Mutating a minibinder against a bacterial SIS domain-containing protein

The target was a bacterial SIS domain-containing protein.

Target sequence: MIEVPGQAIDYGVAALRHARSMDDTVVFAGNGGSASTASHFAADLAKNTTHPVQGRFRTVCLSDNIALFSAWSNDEGYENGFLEGVKTHLRPIDVFVAISGSGNSENILRAARFARDIGCTVIGLTGFDGGKLLSIASINLTVPAATIEEAEDGHLILNHAFCTAIRHLDQAGVPA

Starting binder sequence: MRRFETAEEYAEFLKEEYGMSDEEVEAVLDALRRRSEQERERGEIPEGRPRFDRDGNLIPNAV

The predicted pose of the binder on its target:
Amino acid sequence: MIEVPGQAIDYGVAALRHARSMDDTVVFAGNGGSASTASHFAADLAKNTTHPVQGRFRTVCLSDNIALFSAWSNDEGYENGFLEGVKTHLRPIDVFVAISGSGNSENILRAARFARDIGCTVIGLTGFDGGKLLSIASINLTVPAATIEEAEDGHLILNHAFCTAIRHLDQAGVPA
Amino acid sequence: MRRFETAEEYAEFLKEEYGMSDEEVEAVLDALRRRSEQERERGEIPEGRPRFDRDGNLIPNAV
Repeated sequence: MIEVPGQAIDYGVAALRHARSMDDTVVFAGNGGSASTASHFAADLAKNTTHPVQGRFRTVCLSDNIALFSAWSNDEGYENGFLEGVKTHLRPIDVFVAISGSGNSENILRAARFARDIGCTVIGLTGFDGGKLLSIASINLTVPAATIEEAEDGHLILNHAFCTAIRHLDQAGVPA
Repeated sequence: MRRFETAEEYAEFLKEEYGMSDEEVEAVLDALRRRSEQERERGEIPEGRPRFDRDGNLIPNAV
């Protein structure tokens, strides 16, 4: 059903495990259904990958704090709502997970550019042709979907695939 | 993707693009320098961000 190169999944898993090993924060953002996906992924990553030696993921989903997101969007424009959030929560060297079905959502693009420009790893989850986010993200996971629903379903599958792969590597003792 | 030859070029880009103060830019550079050293100590060579050598100089075209 969903055709994403296995190498891109491996790179995403490695980047996340590296971030955990360095005590980095993983910050998520998405609009609409992708806001729900961002929230779900942040929760699964924090909860379902705890390991007594490898530790825990530090996750923040910008879409979860509707007060902050809506305040910035109202005061500075919708296109800046996530940008202002990453300025607060994202340190240089952290990871930004940008979820956009079209890959062209301006509030996602501005946040992703800032993250890239201050030295963060940017993981992009997109659908269709990946849009403008492809040229910004370091790691691109594009679901070649015919509909937004299929893209969003693919992103949830990727969420579960990442968490499953991280657990398997941790259990096997693979260094991060 | 922007390419920078020196830390000074990268610093100027951050100021111009995002309006960062000198203090904010130094915080970014310091974080990246520290991370470069940590990764060098671990034998890791991650992709996709500015990296710094043992002398604290930007490694050109690393971004």

All structures and outcomes described here were predicted by computation, and none was measured in an experiment.

The first mutant was Y18F/A31K/R42Y/E44D. In the starting binder, the initial parent, Tyr18 lay against target Phe114 and hydrogen-bonded to Asp117, while Ala31 touched target Pro92. Binder Arg42 bonded to target Ser21 and rested on Met22, and binder Glu44 bonded to target His18. Computed binding went down sharply. The mutant could not be placed reliably on the target, so lost hydrogen bonds were only a possible cause, and no single mutation could be blamed.

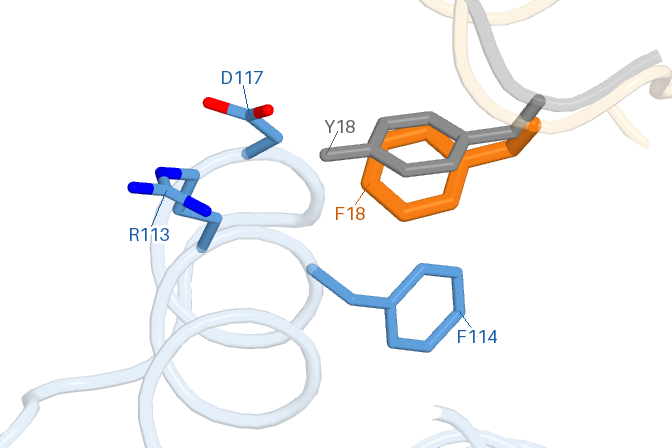
Y18F overlaid on the parent's pose near target Arg113, Phe114 and Asp117, with the old side chain gray, the new one orange and target residues blue. Here and below, any dashes link polar atoms that lie close in one sampled model; a bond that most other predictions lack is treated as absent in the text.

R35Q/R42N/E44Y/R49Y changed Arg42 and Glu44 along with two other binder residues. Arg35, in helix 2, had formed a salt bridge with target Asp24 and lain across Met22 and Ile93, and the loop residue Arg49 had touched target Gly119. This mutant was predicted to bind much more weakly. Gln35 kept only target Ile93, Asn42 grazed target His18, and Tyr44 and Tyr49 met target His18 and Gly119, respectively. Binder Leu32 also reached Gly119, but nonpolar contact apparently could not replace the salt bridge and hydrogen bonds.

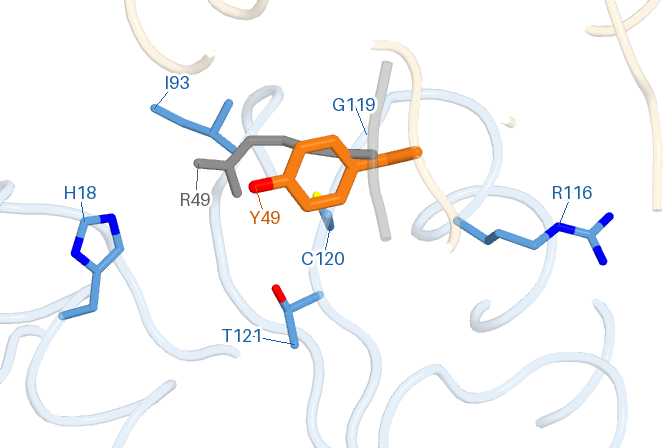
R49Y with target His18, Ile93, Arg116, Gly119, Cys120 and Thr121.

F13D/Y18F altered two aromatic residues in binder helix 1, both of which had rested against target Asp117. Computed binding fell a long way, and no dependable bound arrangement emerged. Asp13 would put a negative charge near Asp117, and Phe18 lacked the hydroxyl that had bonded to it, so either mutation could have contributed.

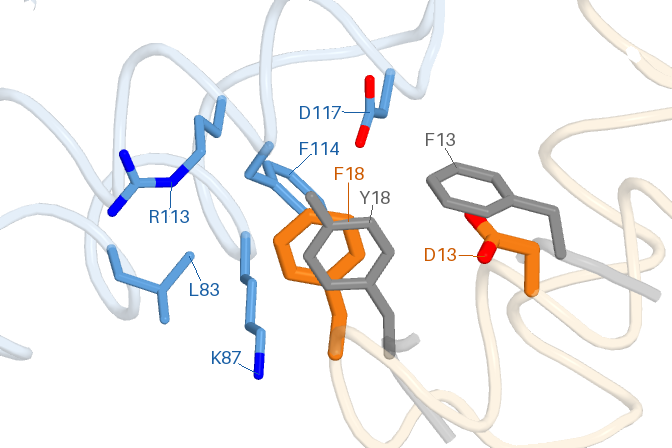
F13D and Y18F with target Leu83, Lys87, Arg113, Phe114 and Asp117.

E39S shortened a helix 2 glutamate that had touched and hydrogen-bonded to target His18. The prediction was for weaker binding. Ser39 made no lasting contact, and binder Arg42 lost its bond to target Ser21, although binder Arg49 gained one to target Thr121. Serine was probably too short to reach the histidine.

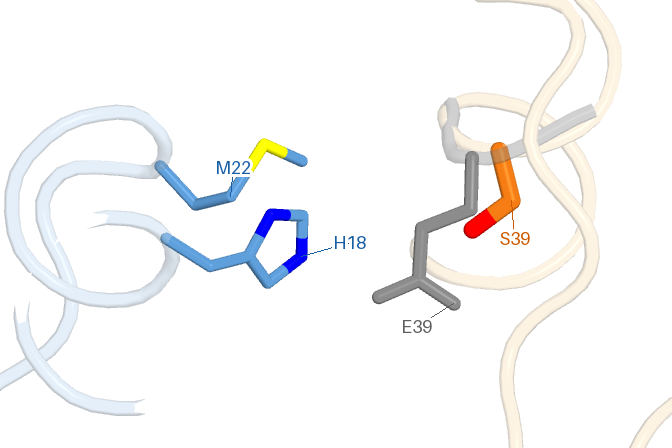
E39S with target His18 and Met22.

V25A/V63P replaced one valine in helix 2 and another at the binder's C-terminus, neither in regular contact with the target. Computed binding went up, and this mutant became the parent. Ala25 and Pro63 made no regular contact either, so the contacts did not explain the gain. Alanine suits a helix better than valine and proline restricts the backbone, so either might have steadied the binder's shape.

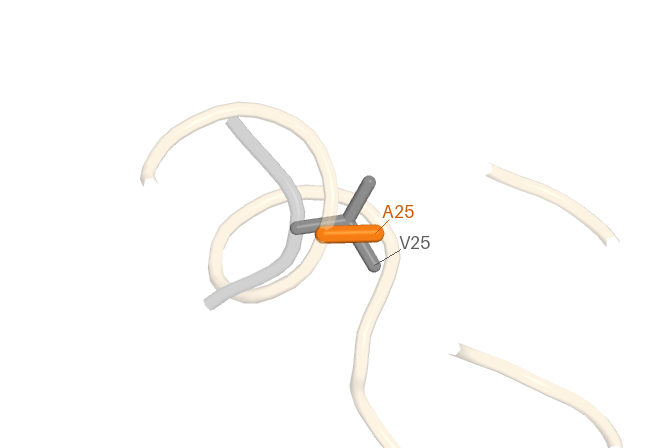
V25A, with no target residue near enough to be drawn.

A31I enlarged the helix 2 alanine that sat against target Pro92. Computed binding was essentially unchanged, and the parent was kept. Ile31 reached target Ile93 as well as Pro92. This nonpolar patch seemed to have room for a larger side chain, though filling it brought no clear benefit.

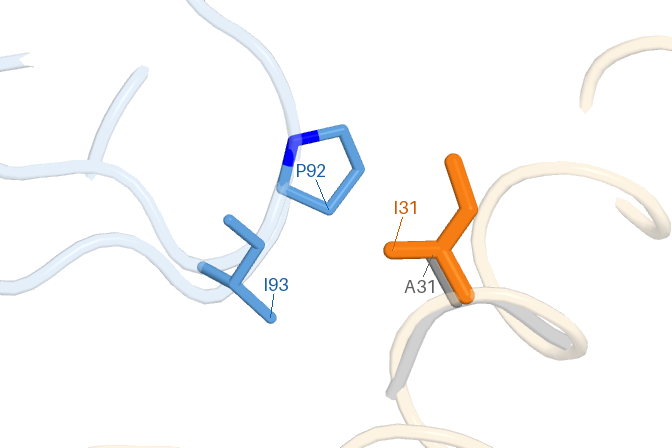
A31I with target Pro92 and Ile93.

In M1R/R42K, the residues replaced were binder Met1, which had touched target Arg116, and binder Arg42, the partner of target Ser21 and Met22. The mutant was predicted to bind about as tightly as the parent and was not carried forward. Arg1 only brushed target Arg116 and Ser135, while Lys42 stayed on Met22 without bonding to Ser21. This suggested that the Ser21 bond was dispensable when a long, positively charged side chain still covered Met22.

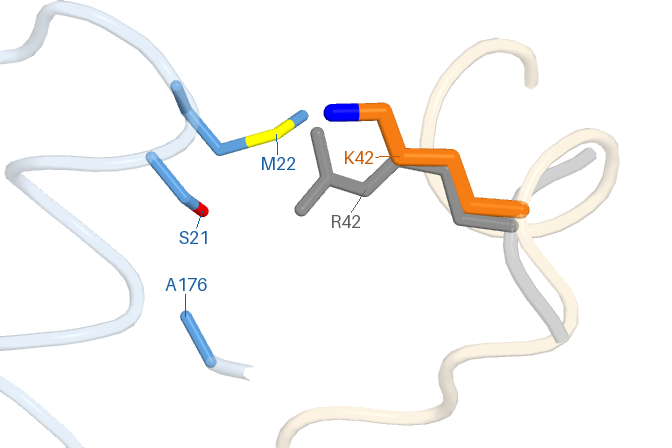
R42K with target Ser21, Met22 and Ala176.

M1Y/R35V replaced the methionine beside target Arg116 and the arginine paired with target Asp24. Computed binding dropped steeply. Tyr1 still touched Arg116, but Val35 retained only target Ile93. Binder Glu39 let go of target His18, binder Arg42 traded target Ser21 for the backbone of Ala176, and binder Leu32 met target Pro92. Losing the salt bridge and nearby contacts seemed the likelier cause, although R35V was not tested alone.

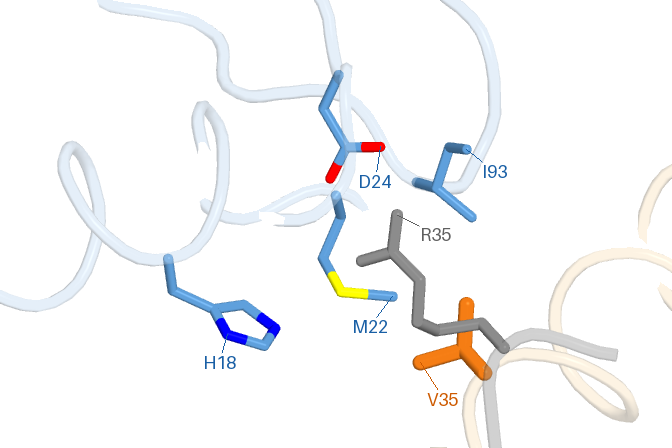
R35V with target His18, Met22, Asp24 and Ile93.

A31H/R42I returned to the alanine on target Pro92 and the arginine on target Ser21 and Met22. It was predicted to bind more weakly than the parent. His31 touched target Pro92 and Ile93 and hydrogen-bonded to the Pro92 backbone, whereas Ile42 had no persistent partner. The shorter, branched residue at 42 may have cost more than the histidine added, but the two effects were not separated.

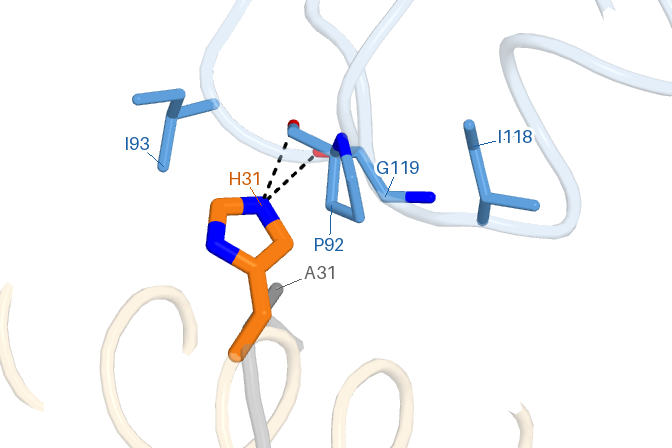
A31H with target Pro92, Ile93, Ile118 and Gly119, the parent overlaid on the mutant's pose.

R35E reversed the charge of the binder residue that spanned target Met22, Asp24 and Ile93. Computed binding went down. Glu35 kept Ile93 but lost Met22 and the salt bridge, bonding instead to target His18. Binder Glu39 lost His18 and binder Arg42 lost target Ser21, while binder Arg49 gained target Ile93 and a bond to the Gly119 backbone. An acid was presumably a poor neighbor for Asp24, with the new contacts compensating only in part.

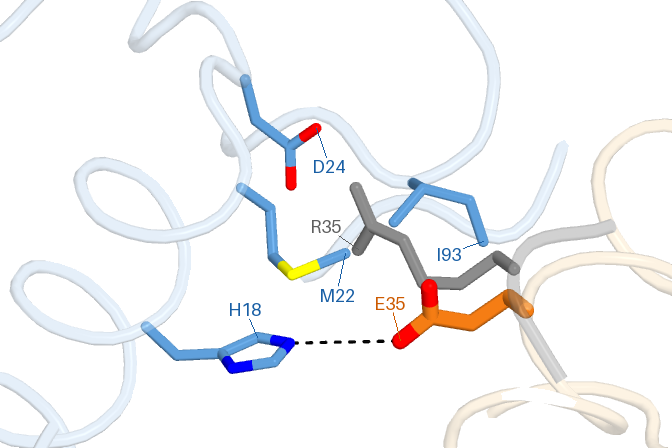
R35E with target His18, Met22, Asp24 and Ile93.

Y10F/R35A/E39S/R42N removed the hydroxyl through which binder Tyr10 bonded to the backbone of target Asp117. It also shortened the helix 2 side chains that reached target Asp24, His18 and Ser21. Much weaker binding was predicted, and the binder found no well-defined position. Stripping polar contacts from both helices at once probably left too little to orient it.

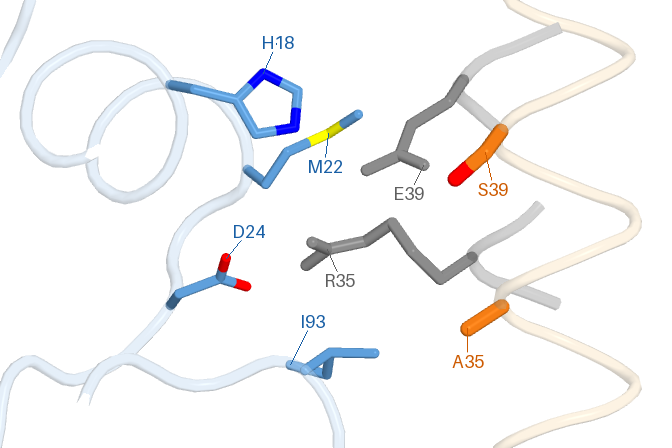
R35A and E39S overlaid on the parent's pose, with target His18, Met22, Asp24 and Ile93.

Next came Y18L/R42Y/E44Y/R49N. In the parent, these positions had contacted target Phe114 and Asp117, Ser21 and Met22, His18, and Gly119, respectively. There was a large fall in computed binding. The modelled complex was too uncertain for new contacts to be read. Leucine could not have reproduced the hydrogen bond of binder Tyr18, but that was only one of several possible causes.

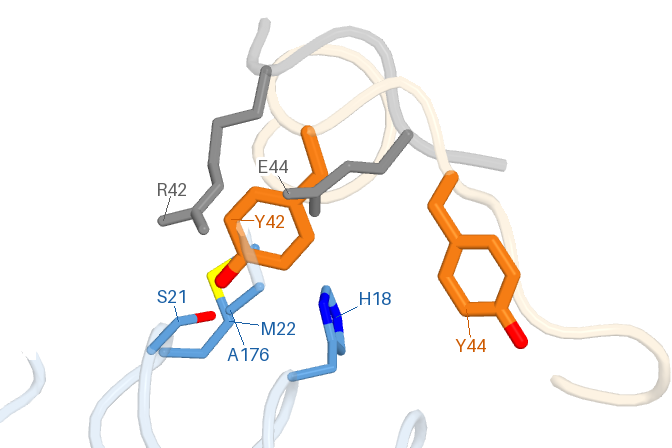
R42Y and E44Y overlaid on the parent's pose, with target His18, Ser21, Met22 and Ala176.

R42V/R49Y exchanged two binder arginines, the first on target Ser21 and Met22 and the second on target Gly119. The mutant was predicted to bind far more weakly. Tyr49 touched target Ile93 and Gly119, but Val42 made no stable contact and binder Glu39 lost target His18. As with isoleucine, a branched residue at 42 may have loosened this end of helix 2, though Tyr49 could have shared the blame.

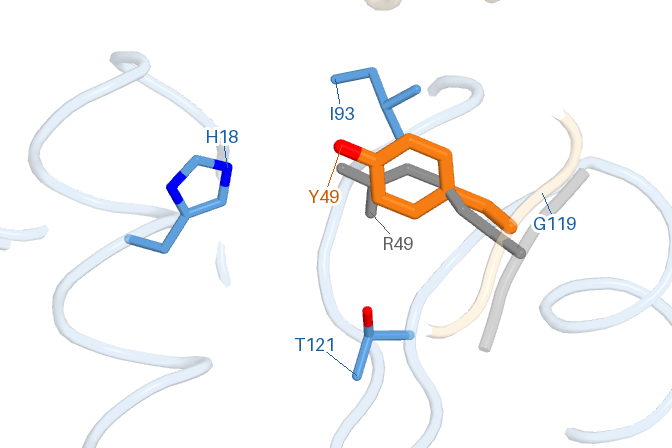
R49Y with target His18, Ile93, Gly119 and Thr121.

P60V changed a binder loop proline that had no sustained contact with the target. Computed binding decreased. Val60 had none either, and binder Arg49 gained a contact with target Ile93, so the contacts offered no explanation. The proline may have helped to hold the loop in shape.

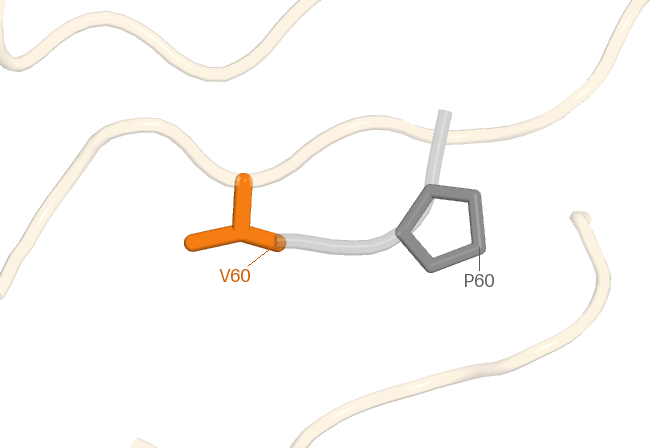
P60V, the parent overlaid on the mutant's pose, with no target residue near enough to be drawn.

A31I/E47I/P50I/R54K combined the earlier mutation beside target Pro92 with three in the binder's loop. There, Pro50 had only skimmed target Gly119, and Glu47 and Arg54 had lacked regular target partners. Computed binding rose, making this the new parent. Ile47 lay against target Tyr11 and Ser138, and its backbone bonded to target Thr121. Ile50 settled on Gly119, Ile31 stayed on Pro92, and Lys54 remained free. Binder Leu32, Pro46 and Arg49 gained contacts with target Pro92, His18 and Ile93, respectively. Because A31I alone had been neutral, the loop's new nonpolar and backbone contacts were the likelier source of the gain, although no loop mutation in this set was isolated.

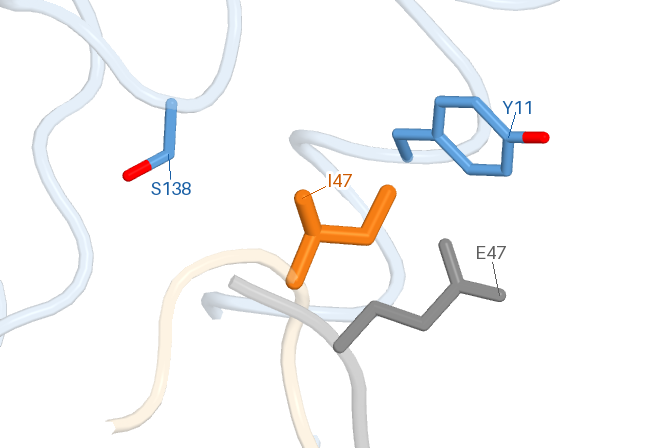
E47I with target Tyr11 and Ser138.

R35W put a bulky aromatic residue in place of the arginine that joined target Asp24, Met22 and Ile93. Computed binding went down by a wide margin. The binder adopted a different pose, with Trp35 against target Pro5, Asn140, Leu141, Thr142 and Pro144. Tryptophan could not form the salt bridge and may have fitted the original site poorly.

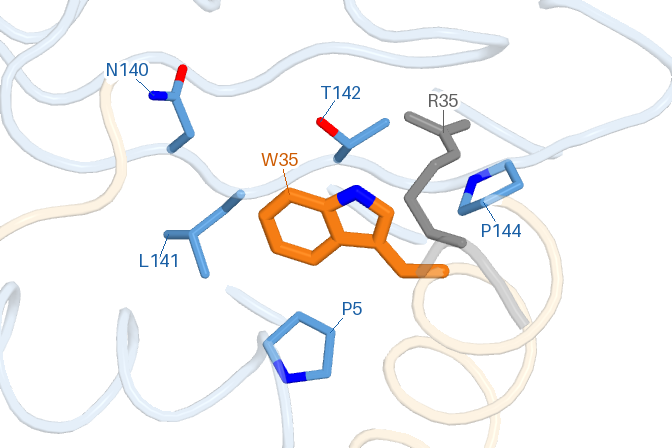
R35W with target Pro5, Asn140, Leu141, Thr142 and Pro144, the parent overlaid on the mutant's pose.

P46A replaced a proline in the binder's strand that had come to rest on target His18. The mutant was predicted to bind more tightly and became the parent. Ala46 made only glancing contact with His18, but binder Glu44 regained its hydrogen bond to that residue. Binder Tyr10 added a bond to the backbone of target Ile118, and binder Ile31 reached target Ile93. Meanwhile, binder Met1 left target Arg116, and binder Arg49 lost a bond to the Ile93 backbone. Removing the proline's rigid ring may have let neighboring residues seat better.

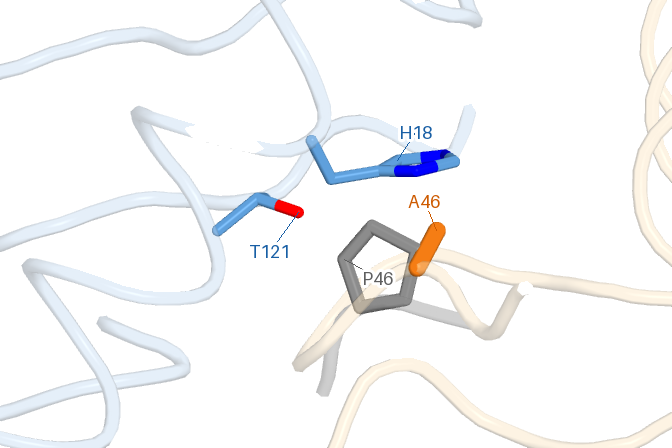
P46A with target His18 and Thr121.

The best design overall carried V25A/A31I/P46A/E47I/P50I/R54K/V63P. It was predicted to bind far more tightly than the starting binder, with a confidently modelled interface.

Final binder sequence: MRRFETAEEYAEFLKEEYGMSDEEAEAVLDILRRRSEQERERGEIAIGRIRFDKDGNLIPNAP

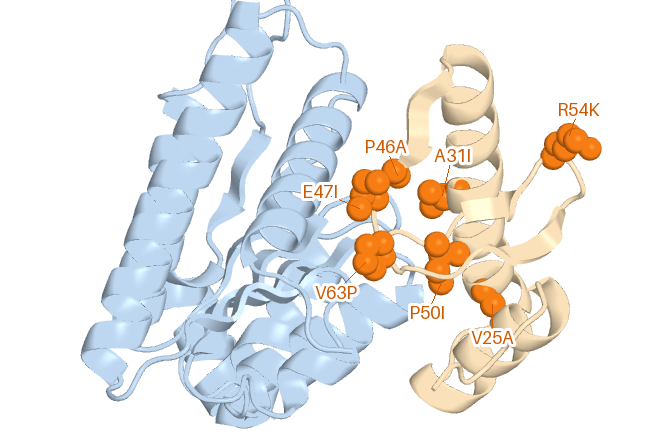
The whole final complex, with the target pale blue, the binder pale orange and side chains that differ from the start shown as orange spheres.

The predictions favored keeping the binder's original anchors. The clearest was Arg35, long enough to cover target Met22 and Ile93 and charged to pair with target Asp24. Acids at binder 39 and 44 hydrogen-bonded to target His18, and position 42 appeared to need a long basic residue, arginine or lysine, over target Met22. In helix 1, the aromatic Tyr10, Phe13 and Tyr18 gathered around target Asp117, with the tyrosines supplying hydrogen bonds, although these were only mutated in combinations. Nonpolar residues at binder 28, 31 and 32 covered the patch around target Pro92.

The predictions also favored a loop lying close along the target, with alanine just ahead of it at binder 46 and isoleucines at 47 and 50 against target Tyr11 and Gly119. In the final model, the backbone of binder residues 47 to 50 bonded to target Thr121, Ser138 and Gly119. Binder Asn61 bonded to the backbone of target Arg116 and Cys120, and binder Pro63 touched target Tyr11. By these predictions, the changes to avoid in the binder were replacing Arg35, shortening Glu39 and exchanging Pro60 for valine. On the less direct evidence of combined mutations, so were short or aromatic residues at 42 and loss of the helix 1 tyrosine hydroxyls.